# Mutating a minibinder against a bacterial RbsD/FucU protein

The target is a bacterial protein of the RbsD or FucU transport family, or possibly one domain of it.

Target sequence: MLKGIDPLLSPELLKVLSSMGHRHEIAIVDANYACDPGKVNVIRLDGVPAPAALRAVLSVLPLERNDPEGCWRMIAKSDPANEQPIFLEFQQAIAEFEDVEMKLGTLSTADFKDRARGAYAVLVTGERRPYGNILLRKGTVKLTK

Starting binder sequence: SEERIRELKERLARLEAEFQATLARLDAARRAGETPAARSLRATLLGIITRIARVARELRENQ

This is the structural model for those sequences.
């Protein structure tokens, strides 16, 4: 364990997050999510709920701010207005860690899966609730002085 | 100051606990089909999220 580093951030996960370039993406997905065979950089956090994994990642990963959205959830039941309790947990986690107001975008199931196939990494959690999936786009670290 | 940082951390923890308690109430209200209660609880949760963002930002500014 490291001072100031969430224990959920394993050496493997830290290596991936640190290696990602500007605007590379990571998908945090529920336990039922089907990754393509042969997808590289698939990291598993068995037994960890998706909001906890998200908070751990956001503690070190800056989100892209040059688009209106740096993070996207999956649309539930083909209805963008359909709300799941987990979406509010995602909003809470983002609000806790981002310096600016960040909108939680939406993607259809198909669009989410297409982007996740091209993502730098996929973090598979133990989340059992449906639609427990969120895509993050890495921004830059602001160096202040 | 160290005292201000401690106060902010305690406030953030209380807000996070309040968020989780209220979220559980929303989930129960939606399962029970109590639409007006669920709508009110959602609005409360959005308010808690705003307060969390404000406290978290102030905490970062003091560290």
């Amino acid at each position: 364990m490291l001072k100031g580093i969430d224990p959920l951030l394993s050496p493997e996960l830290l290596k991936v997050l640190s290696s990602m370039g500007h605007r590379h993406e990571i998908a945090i997905v529920d336990a039922n999510y089907a990754c393509d065979p042969g997808k590289v950089n698939v990291i598993r956090l068995d037994g960890v709920p998706a909001p906890a994994a998200l908070r751990a990642v956001l503690s070190v990963l800056p989100l892209e701010r040059n688009d209106p959205e740096g993070c996207w959830r999956m649309i539930a039941k083909s209805d963008p207005a359909n709300e799941q309790p987990i979406f509010l947990e995602f909003q809470q986690a983002i609000a806790e860690f981002e310096d600016v107001e960040m909108k939680l975008g939406t993607l259809s199931t198909a669009d989410f899966k297409d982007r996740a196939r091209g993502a730098y990494a996929v973090l598979v959690t133990g989340e059992r609730r449906p639609y427990g999936n969120i895509l993050l786009r890495k921004g830059t670290v602001k160096l202040t002085k | 100051s160290e005292e201000r940082i401690r106060e902010l951390k305690e406030r953030l923890a209380r807000l996070e606990a309040e968020f989780q308690a209220t979220l559980a109430r929303l989930d129960a209200a939606r399962r029970a089909g109590e639409t007006p209660a669920a709508r009110s609880l959602r609005a409360t949760l959005l308010g808690i999220i705003t307060r969390i963002a404000r406290v978290a930002r102030e905490l970062r500014e003091n560290q």

All structures and binding outcomes here are predicted, not measured.

## Trial 1: Arg30Ser/Ile52Tyr

With the starting binder as the reference, is Arg30Ser/Ile52Tyr predicted to make binding tighter, looser or the same?

Result: Far looser, so neither mutation is kept. On the binder's first helix, Arg30 grazes target Glu83, Gln84 and Pro85, while serine makes no lasting contact. On the second helix, Tyr52 lies against target Gln92 and Glu96, as isoleucine does.

Binder Glu16 gains a hydrogen bond to target Gln92 and no longer sits near the like charge of target Glu96, but binder Arg42 loses its salt bridge to target Glu83. The bulky tyrosine may shift how the binder sits, though the two mutations cannot be judged separately.

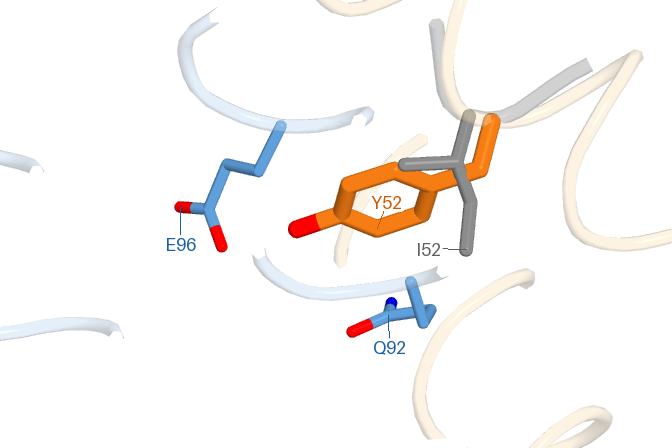
Ile52Tyr beside target Gln92 and Glu96, with the old side chain in gray, the new one in orange and target residues in blue. In every panel, a dashed line is a polar contact in that particular model; only those that persist from model to model count as bonds in the text.

## Trial 2: Arg42Pro

Should we expect Arg42Pro to leave binding intact or change it?

Result: The prediction changes, much for the worse, and the reference stands. Arg42, on the binder's second helix, rests against target Glu83 and forms a salt bridge with it. Proline has no stable contact with the target, and it lacks the backbone NH that helical hydrogen bonding needs. Both the lost contact and a disturbed helix probably contribute.

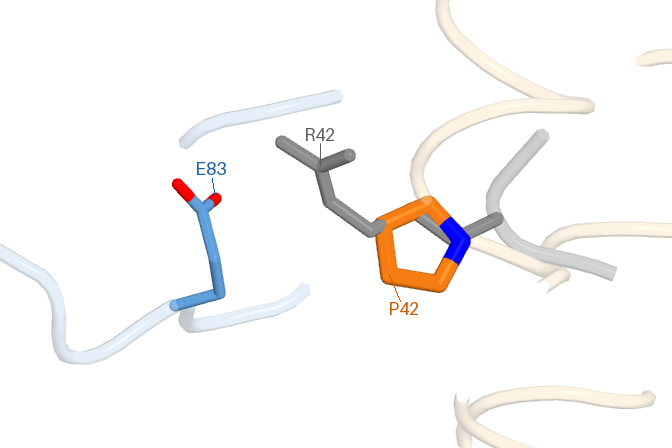
Arg42Pro with target Glu83.

## Trial 3: Ile49Arg

A colleague thinks Ile49Arg binds more poorly than the reference. Does the prediction agree?

Result: Yes, predicted binding is far poorer, and the mutation is dropped. Ile49, in the middle of the binder's second helix, packs against target Gln91 and Gln92. The arginine variant cannot be placed reliably on the target, so its contacts are unknown. A long, charged side chain is plausibly a poor substitute for a compact hydrophobic one pressed against a target helix.

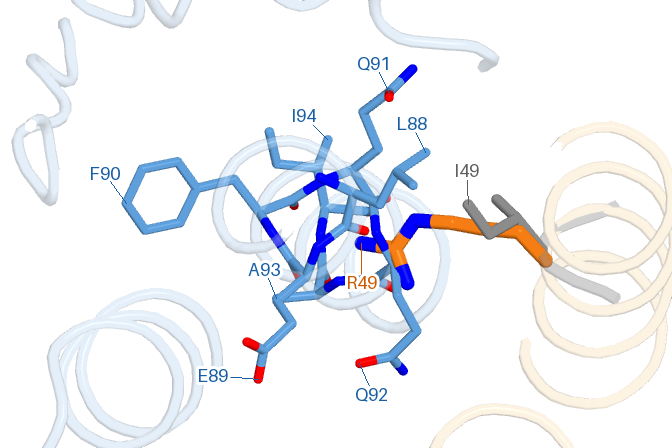
Ile49Arg laid onto the reference pose, with target residues Leu88 through Ile94.

## Trial 4: Arg30Ile

Is the binder predicted to bind better with Arg30Ile?

Result: Yes, better, and this variant becomes the reference. Near the end of the binder's first helix, Arg30 only brushes target Glu83, Gln84 and Pro85, whereas isoleucine settles against Pro85. A branched hydrocarbon likely suits the nonpolar proline ring better than a flexible, charged chain does.

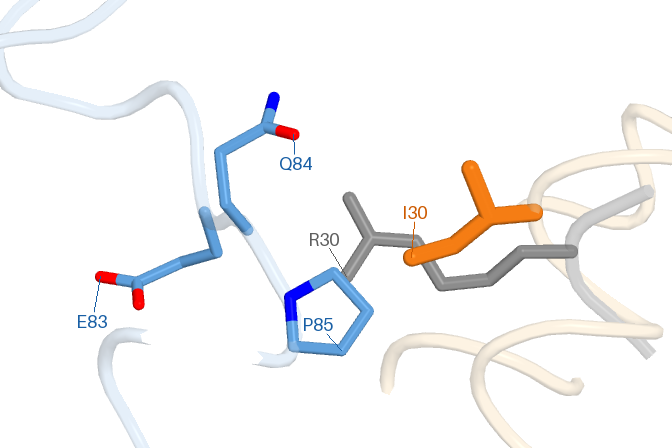
Arg30Ile with target Glu83, Gln84 and Pro85.

## Trial 5: Ala53Gly

Is the computed effect of Ala53Gly on affinity positive, negative or null?

Result: Positive, so Gly53 joins Ile30 in the reference. Ala53, on the binder's second helix, sits against target Ala95 and Val100, which glycine hardly reaches. The contacts do not explain the gain, and glycine usually makes a helix less stable. One possibility is that the methyl group crowds a place where the two proteins come close.

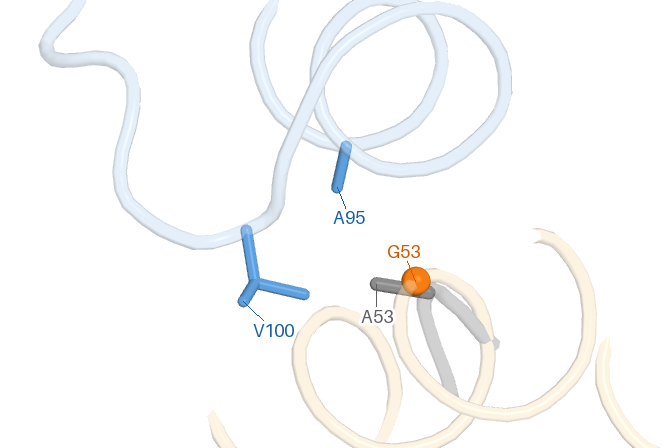
Ala53Gly with target Ala95 and Val100.

## Trial 6: Glu16Ser/Ile49Gly

What is the verdict on Glu16Ser/Ile49Gly: tighter, looser or unchanged predicted binding?

Result: Far looser, and the pair is discarded. In the current reference, Glu16 on the binder's first helix forms a salt bridge with target Arg55 while lying near the like charge of target Glu96. Serine engages neither. Binder Ile49 packs against target Leu88, Gln91 and Gln92, whereas glycine merely skims target Ala95. Emptying that packing site is a likely cause, although this trial does not isolate it.

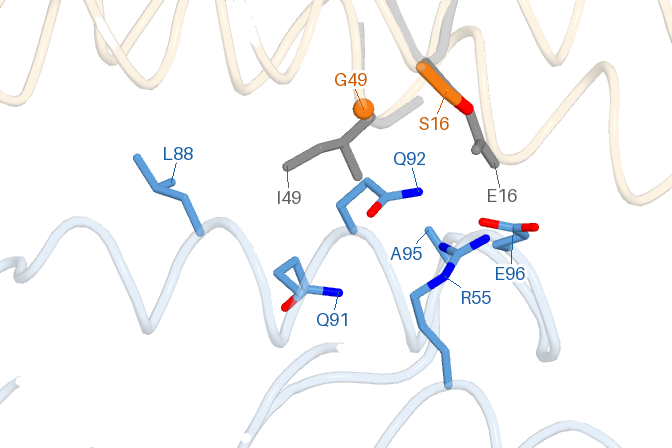
Ile49Gly and Glu16Ser with target Arg55, Leu88, Gln91, Gln92, Ala95 and Glu96.

## Trial 7: Ile49Met/Ile52Gln

Is Ile49Met/Ile52Gln expected to preserve binding or alter it?

Result: Alter it, with a large predicted loss, so both isoleucines stay. Binder Met49 still meets target Leu88, Gln91 and Gln92. Binder Gln52 stays against target Gln92 and adds a hydrogen bond to it, but gives up isoleucine's packing with target Glu96.

Elsewhere, binder Glu16 trades its charge interactions with target Arg55 and Glu96 for a hydrogen bond to Gln92, and binder Leu26 replaces Leu46 against target Leu88. The new hydrogen bonds apparently cannot make up for the fit of two branched, less flexible side chains.

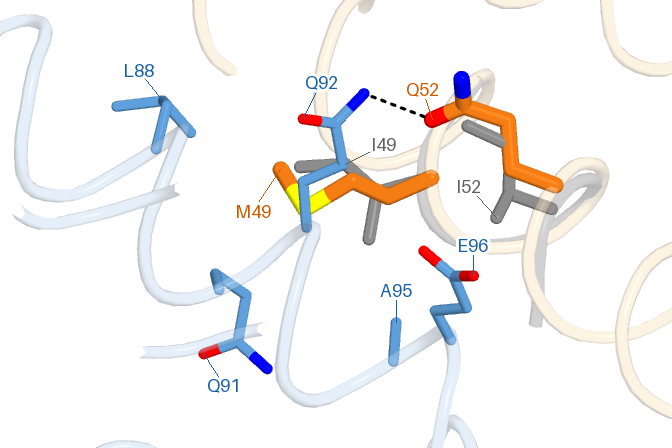
Ile49Met and Ile52Gln with target Leu88, Gln91, Gln92, Ala95 and Glu96.

## Trial 8: Phe19Tyr/Arg54Pro

Does the prediction support or contradict a colleague's view that Phe19Tyr/Arg54Pro weakens binding?

Result: It supports it. Modelled binding is much weaker, and the reference holds. Phe19, on the binder's first helix, covers target Leu88, Glu89 and Gln92, while Arg54 on the second has no regular partner on the target. The variant has no dependable placement from which to read new contacts. Proline may distort the second helix, or the tyrosine hydroxyl may be costly to bury.

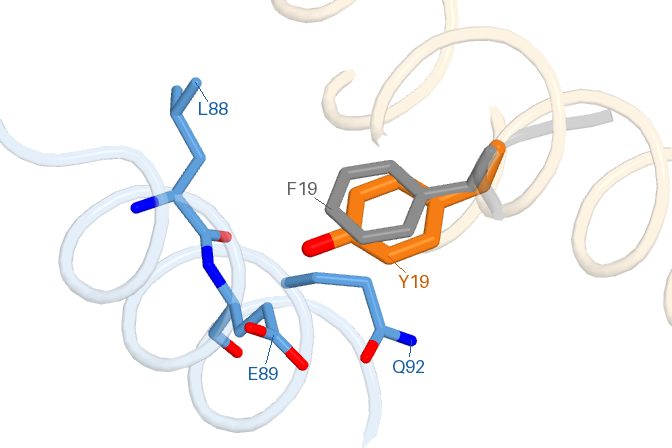
Phe19Tyr laid onto the reference pose, with target Leu88, Glu89 and Gln92.

## Trial 9: Leu23Pro/Arg60Phe

Does Leu23Pro/Arg60Phe give better modelled binding?

Result: No, far worse, and neither mutation carries forward. Binder Leu23 packs against target Pro85 and Glu89, and Arg60, near the binder's C-terminus, hydrogen bonds to the backbone of target Glu96 and Glu98. Where the variant sits is uncertain. Phenylalanine cannot make those side-chain hydrogen bonds, but a proline within the first helix seems the likelier source of so large a loss.

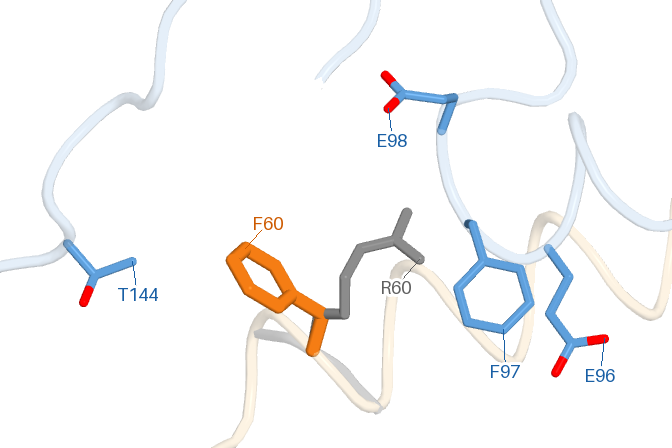
Arg60Phe laid onto the reference pose, with target Glu96, Phe97, Glu98 and Thr144.

## Trial 10: Leu45Phe

Does Leu45Phe have a positive, negative or null effect on predicted affinity?

Result: Strongly negative, so leucine remains. Either side chain at this position on the binder's second helix touches target Leu88. With phenylalanine, however, binder Leu46 loses its own contact with Leu88, and binder Arg60 loses its hydrogen bond to the backbone of target Glu98. The larger, rigid ring may act as a wedge that displaces the rest of the helix.

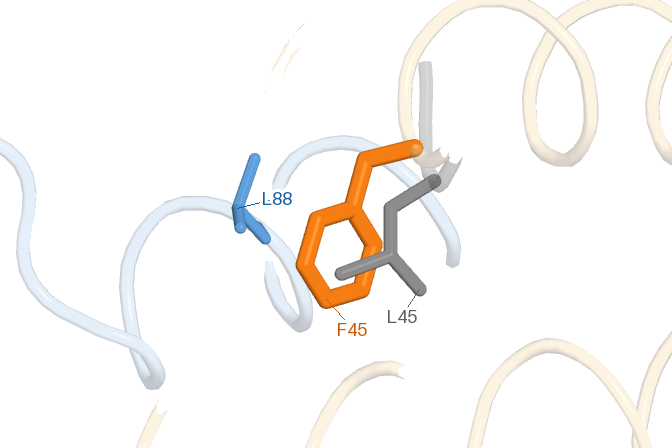
Leu45Phe with target Leu88.

## Trial 11: Glu16His/Leu26Tyr

Is computed binding tighter, looser or the same with Glu16His/Leu26Tyr?

Result: Tighter, and both mutations enter the reference. On the binder's first helix, His16 gives up glutamate's salt bridge with target Arg55, but replaces the like-charge approach to target Glu96 with a hydrogen bond. Further along, Leu26 only skims target Pro85 and Leu88, whereas tyrosine packs against both and hydrogen bonds to target Glu83.

Binder Arg42 also gains contact with target Leu88, while binder Ile30 loses its packing with target Pro85. Less repulsion and fuller coverage of a nonpolar patch could each help, and neither mutation can take the credit alone.

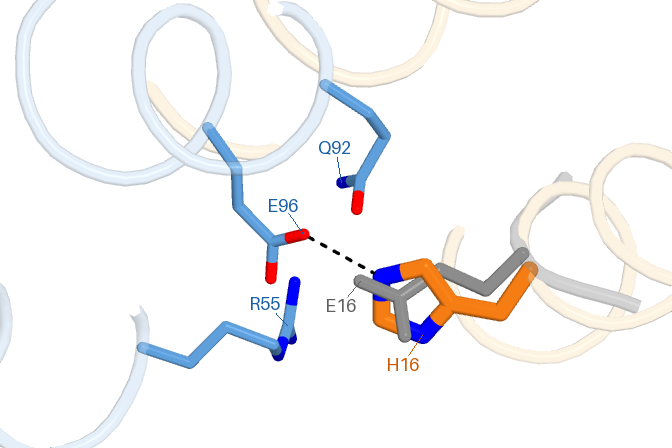
Glu16His with target Arg55, Gln92 and Glu96.

## Trial 12: Tyr26Phe/Thr35Asp

Should we expect binding to stay intact or change with Tyr26Phe/Thr35Asp?

Result: It is predicted to stay about the same, and the reference is kept. Binder Phe26 retains the packing against target Pro85 and Leu88 but has no hydroxyl to bond with target Glu83. Position 35, at the start of the binder's second helix, makes no sustained contact as threonine or aspartate. Binder Leu46 also slips off target Leu88. The hydrogen bond from position 26 appears dispensable while the ring remains.

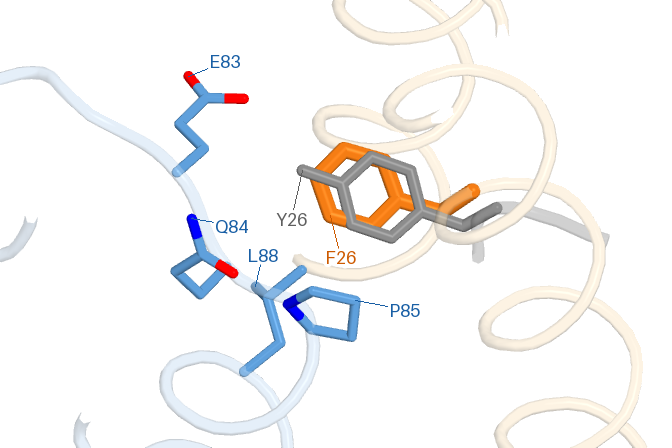
Tyr26Phe with target Glu83, Gln84, Pro85 and Leu88.

## Trial 13: Tyr26Phe/Arg42His

A colleague thinks Tyr26Phe/Arg42His binds more poorly than the reference. Is that what is predicted?

Result: No, predicted binding is comparable, and the reference is unchanged. Binder Phe26 again keeps its packing without the hydrogen bond, and binder Leu46 again leaves target Leu88. Binder His42 lies against target Glu83 and Leu88 as arginine does, with a hydrogen bond to Glu83 in place of the salt bridge. Set beside Arg42Pro, this suggests that a polar contact from an intact helix is enough here.

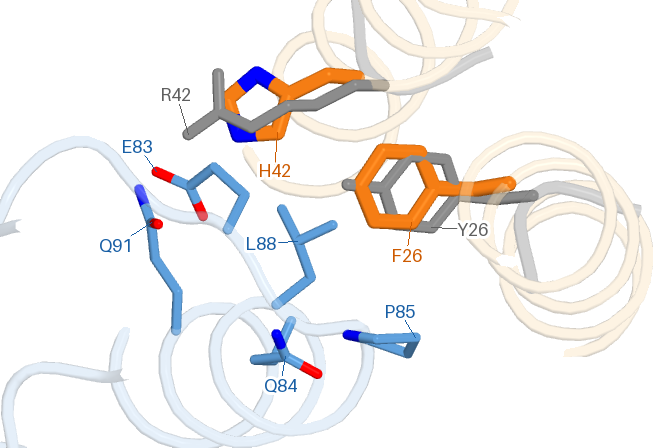
Tyr26Phe and Arg42His with target Glu83, Gln84, Pro85, Leu88 and Gln91.

## Trial 14: Asp27Glu

Is the binder expected to bind better with Asp27Glu?

Result: No, about the same, so Asp27 stays. Both acids rest against target Pro85 from the binder's first helix. The longer glutamate reaches a salt bridge with target Arg129 but also approaches the like charge of target Glu89. Meanwhile binder Ile30 regains target Pro85, and binder Leu23 loses contact with target Leu88. The gains and losses may simply cancel.

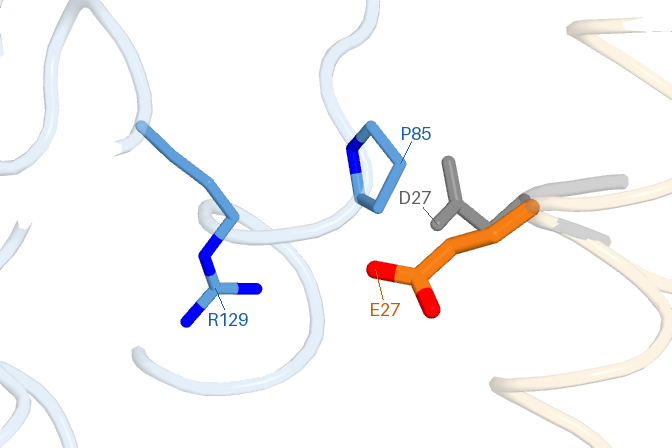
Asp27Glu with target Pro85 and Arg129.

## Trial 15: Leu12Tyr/Arg42His

Is the modelled effect of Leu12Tyr/Arg42His on affinity positive, negative or null?

Result: Essentially null, and the pair is not adopted. Leu12, on the binder's first helix, scarcely meets target Glu96, while tyrosine packs against it and hydrogen bonds to both it and target Arg55. Binder His42 again exchanges the salt bridge with target Glu83 for a hydrogen bond.

Binder Phe19 loses target Leu88, and binder Arg60 loses the backbone of target Glu98. These losses may offset the new bonds, which must also compete with water.

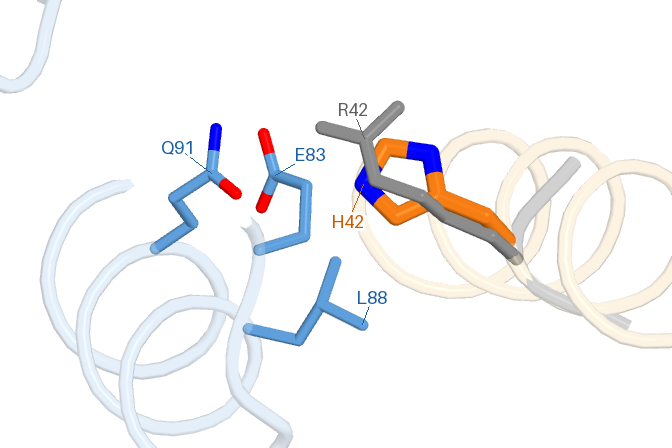
Arg42His with target Glu83, Leu88 and Gln91.

## Trial 16: Arg60Leu

Is Arg60Leu predicted to leave binding intact or change it?

Result: Leave it roughly intact, and the reference keeps arginine. Binder Arg60 hydrogen bonds to the backbone of target Glu96 and Glu98, while leucine finds no consistent partner. Those bonds therefore seem to add little, perhaps because water readily replaces them. This also points toward Leu23Pro as the main problem in trial 9, although phenylalanine at position 60 is not tested alone.

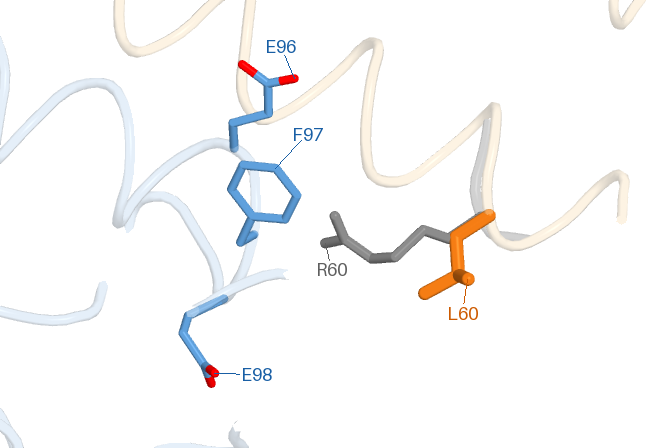
Arg60Leu with target Glu96, Phe97 and Glu98.

## Trial 17: Arg42Lys

What is the predicted verdict on Arg42Lys: tighter, looser or the same binding?

Result: About the same, so the reference stands. Binder Lys42 preserves the packing and salt bridge with target Glu83, although neither it nor binder Leu46 now rests against target Leu88. As with histidine, keeping a partner for Glu83 seems to matter more than arginine's particular shape.

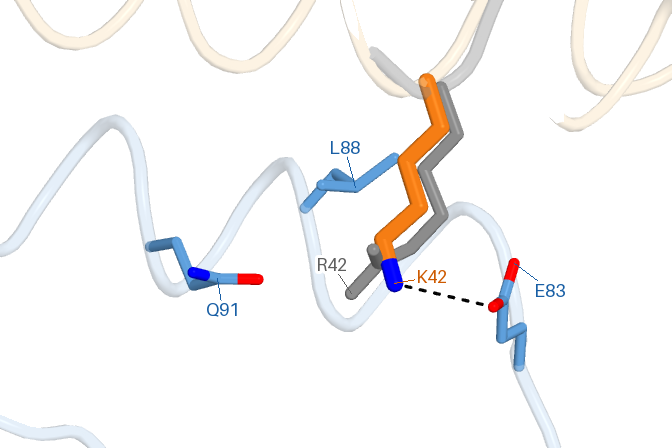
Arg42Lys with target Glu83, Leu88 and Gln91.

## Trial 18: Ile49Pro

Would the prediction side with a colleague who expects Ile49Pro to bind more poorly than the reference?

Result: Yes, computed binding is far poorer, and isoleucine stays. Binder Ile49 meets target Gln91 and Gln92, while proline keeps only Gln92. Binder Tyr26 also loses target Pro85, and binder Arg42 and Leu45 both lose target Leu88. Such widespread changes suggest that proline bends the second helix as well as removing useful packing.

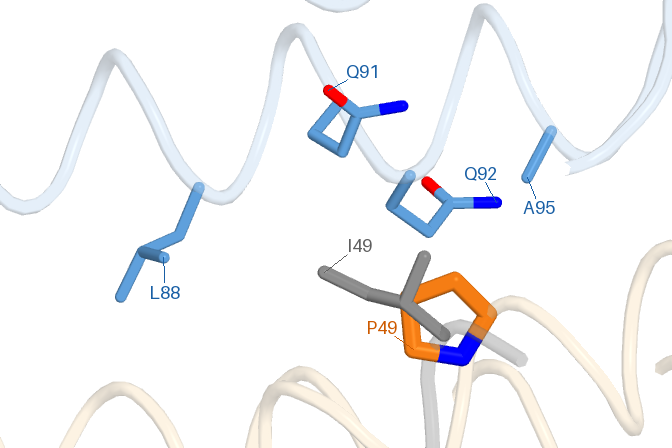
Ile49Pro with target Leu88, Gln91, Gln92 and Ala95.

## Trial 19: His16Arg/Phe19Ala

Does His16Arg/Phe19Ala improve predicted binding?

Result: No, it is worse, and the pair is dropped. Binder Arg16 turns histidine's hydrogen bond with target Glu96 into a salt bridge, but brings positive charge near target Arg55. Where binder Phe19 spans target Leu88, Glu89 and Gln92, alanine only brushes Gln92. Binder Leu23 also loses target Leu88, and binder Ile49 loses target Gln91. The missing ring is a plausible cause, though repulsion at position 16 may share the blame.

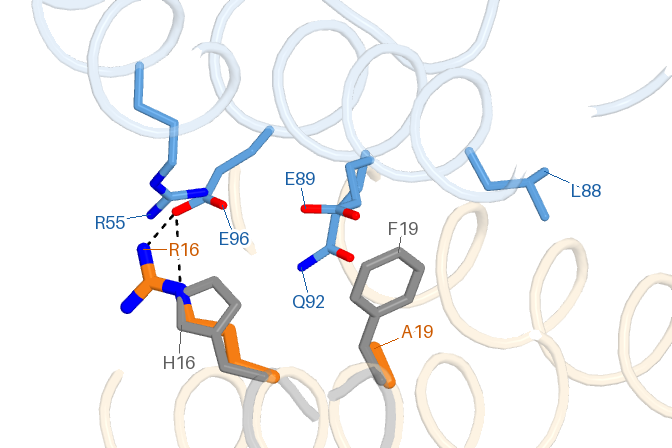
His16Arg and Phe19Ala with target Arg55, Leu88, Glu89, Gln92 and Glu96.

## The final design

The best design of the series is the reference from trial 11. It carries Glu16His/Leu26Tyr/Arg30Ile/Ala53Gly and is predicted to bind far better than the starting binder, with a confidently modelled interface.

Final sequence: SEERIRELKERLARLHAEFQATLARYDAAIRAGETPAARSLRATLLGIITRIGRVARELRENQ

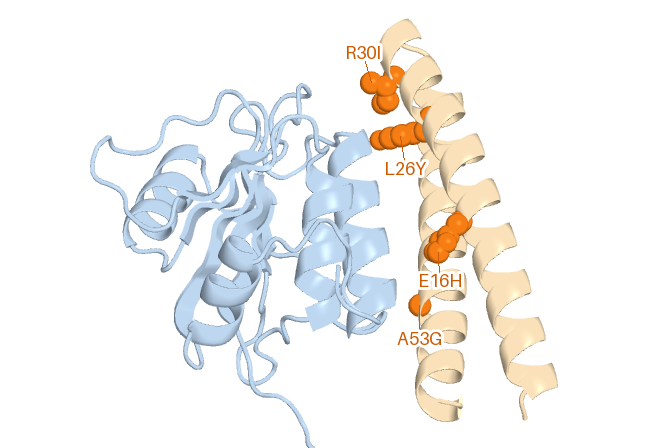
The whole final complex, with the target in pale blue, the binder in pale orange and the side chains that differ from the start as orange spheres.

## What this target wants from a binder

The predictions favor two intact helices that lay well-fitted hydrophobic side chains along the target's helical stretch from Pro85 to Glu96. On the binder's first helix, that means Phe19, Leu23 and an aromatic ring at position 26, together covering target Pro85, Leu88, Glu89 and Gln92. On the second, it means Leu45 against target Leu88, with Ile49 and Ile52 around target Gln92. The evidence for binder positions 19, 23, 26 and 52 comes only from paired mutations. Single mutations favor isoleucine over arginine at position 30 and glycine over alanine at position 53.

Around this core, the predictions favor a partner for target Glu83 at binder position 42, where arginine, lysine and histidine all serve. Binder position 16 lies near the opposite charges of target Arg55 and Glu96, and appears suited to histidine, which can hydrogen bond without carrying a charge. Extra polar bonds from binder positions 12 and 27 bring no clear predicted gain, and those from Arg60 can be spared.

The changes to avoid in the binder are prolines within the helices, a bulky ring at position 45, and a charged side chain at position 49. Paired mutations also argue against stripping the side chains at positions 19 and 49, or exchanging the isoleucines at 49 and 52 for bulkier or more flexible residues.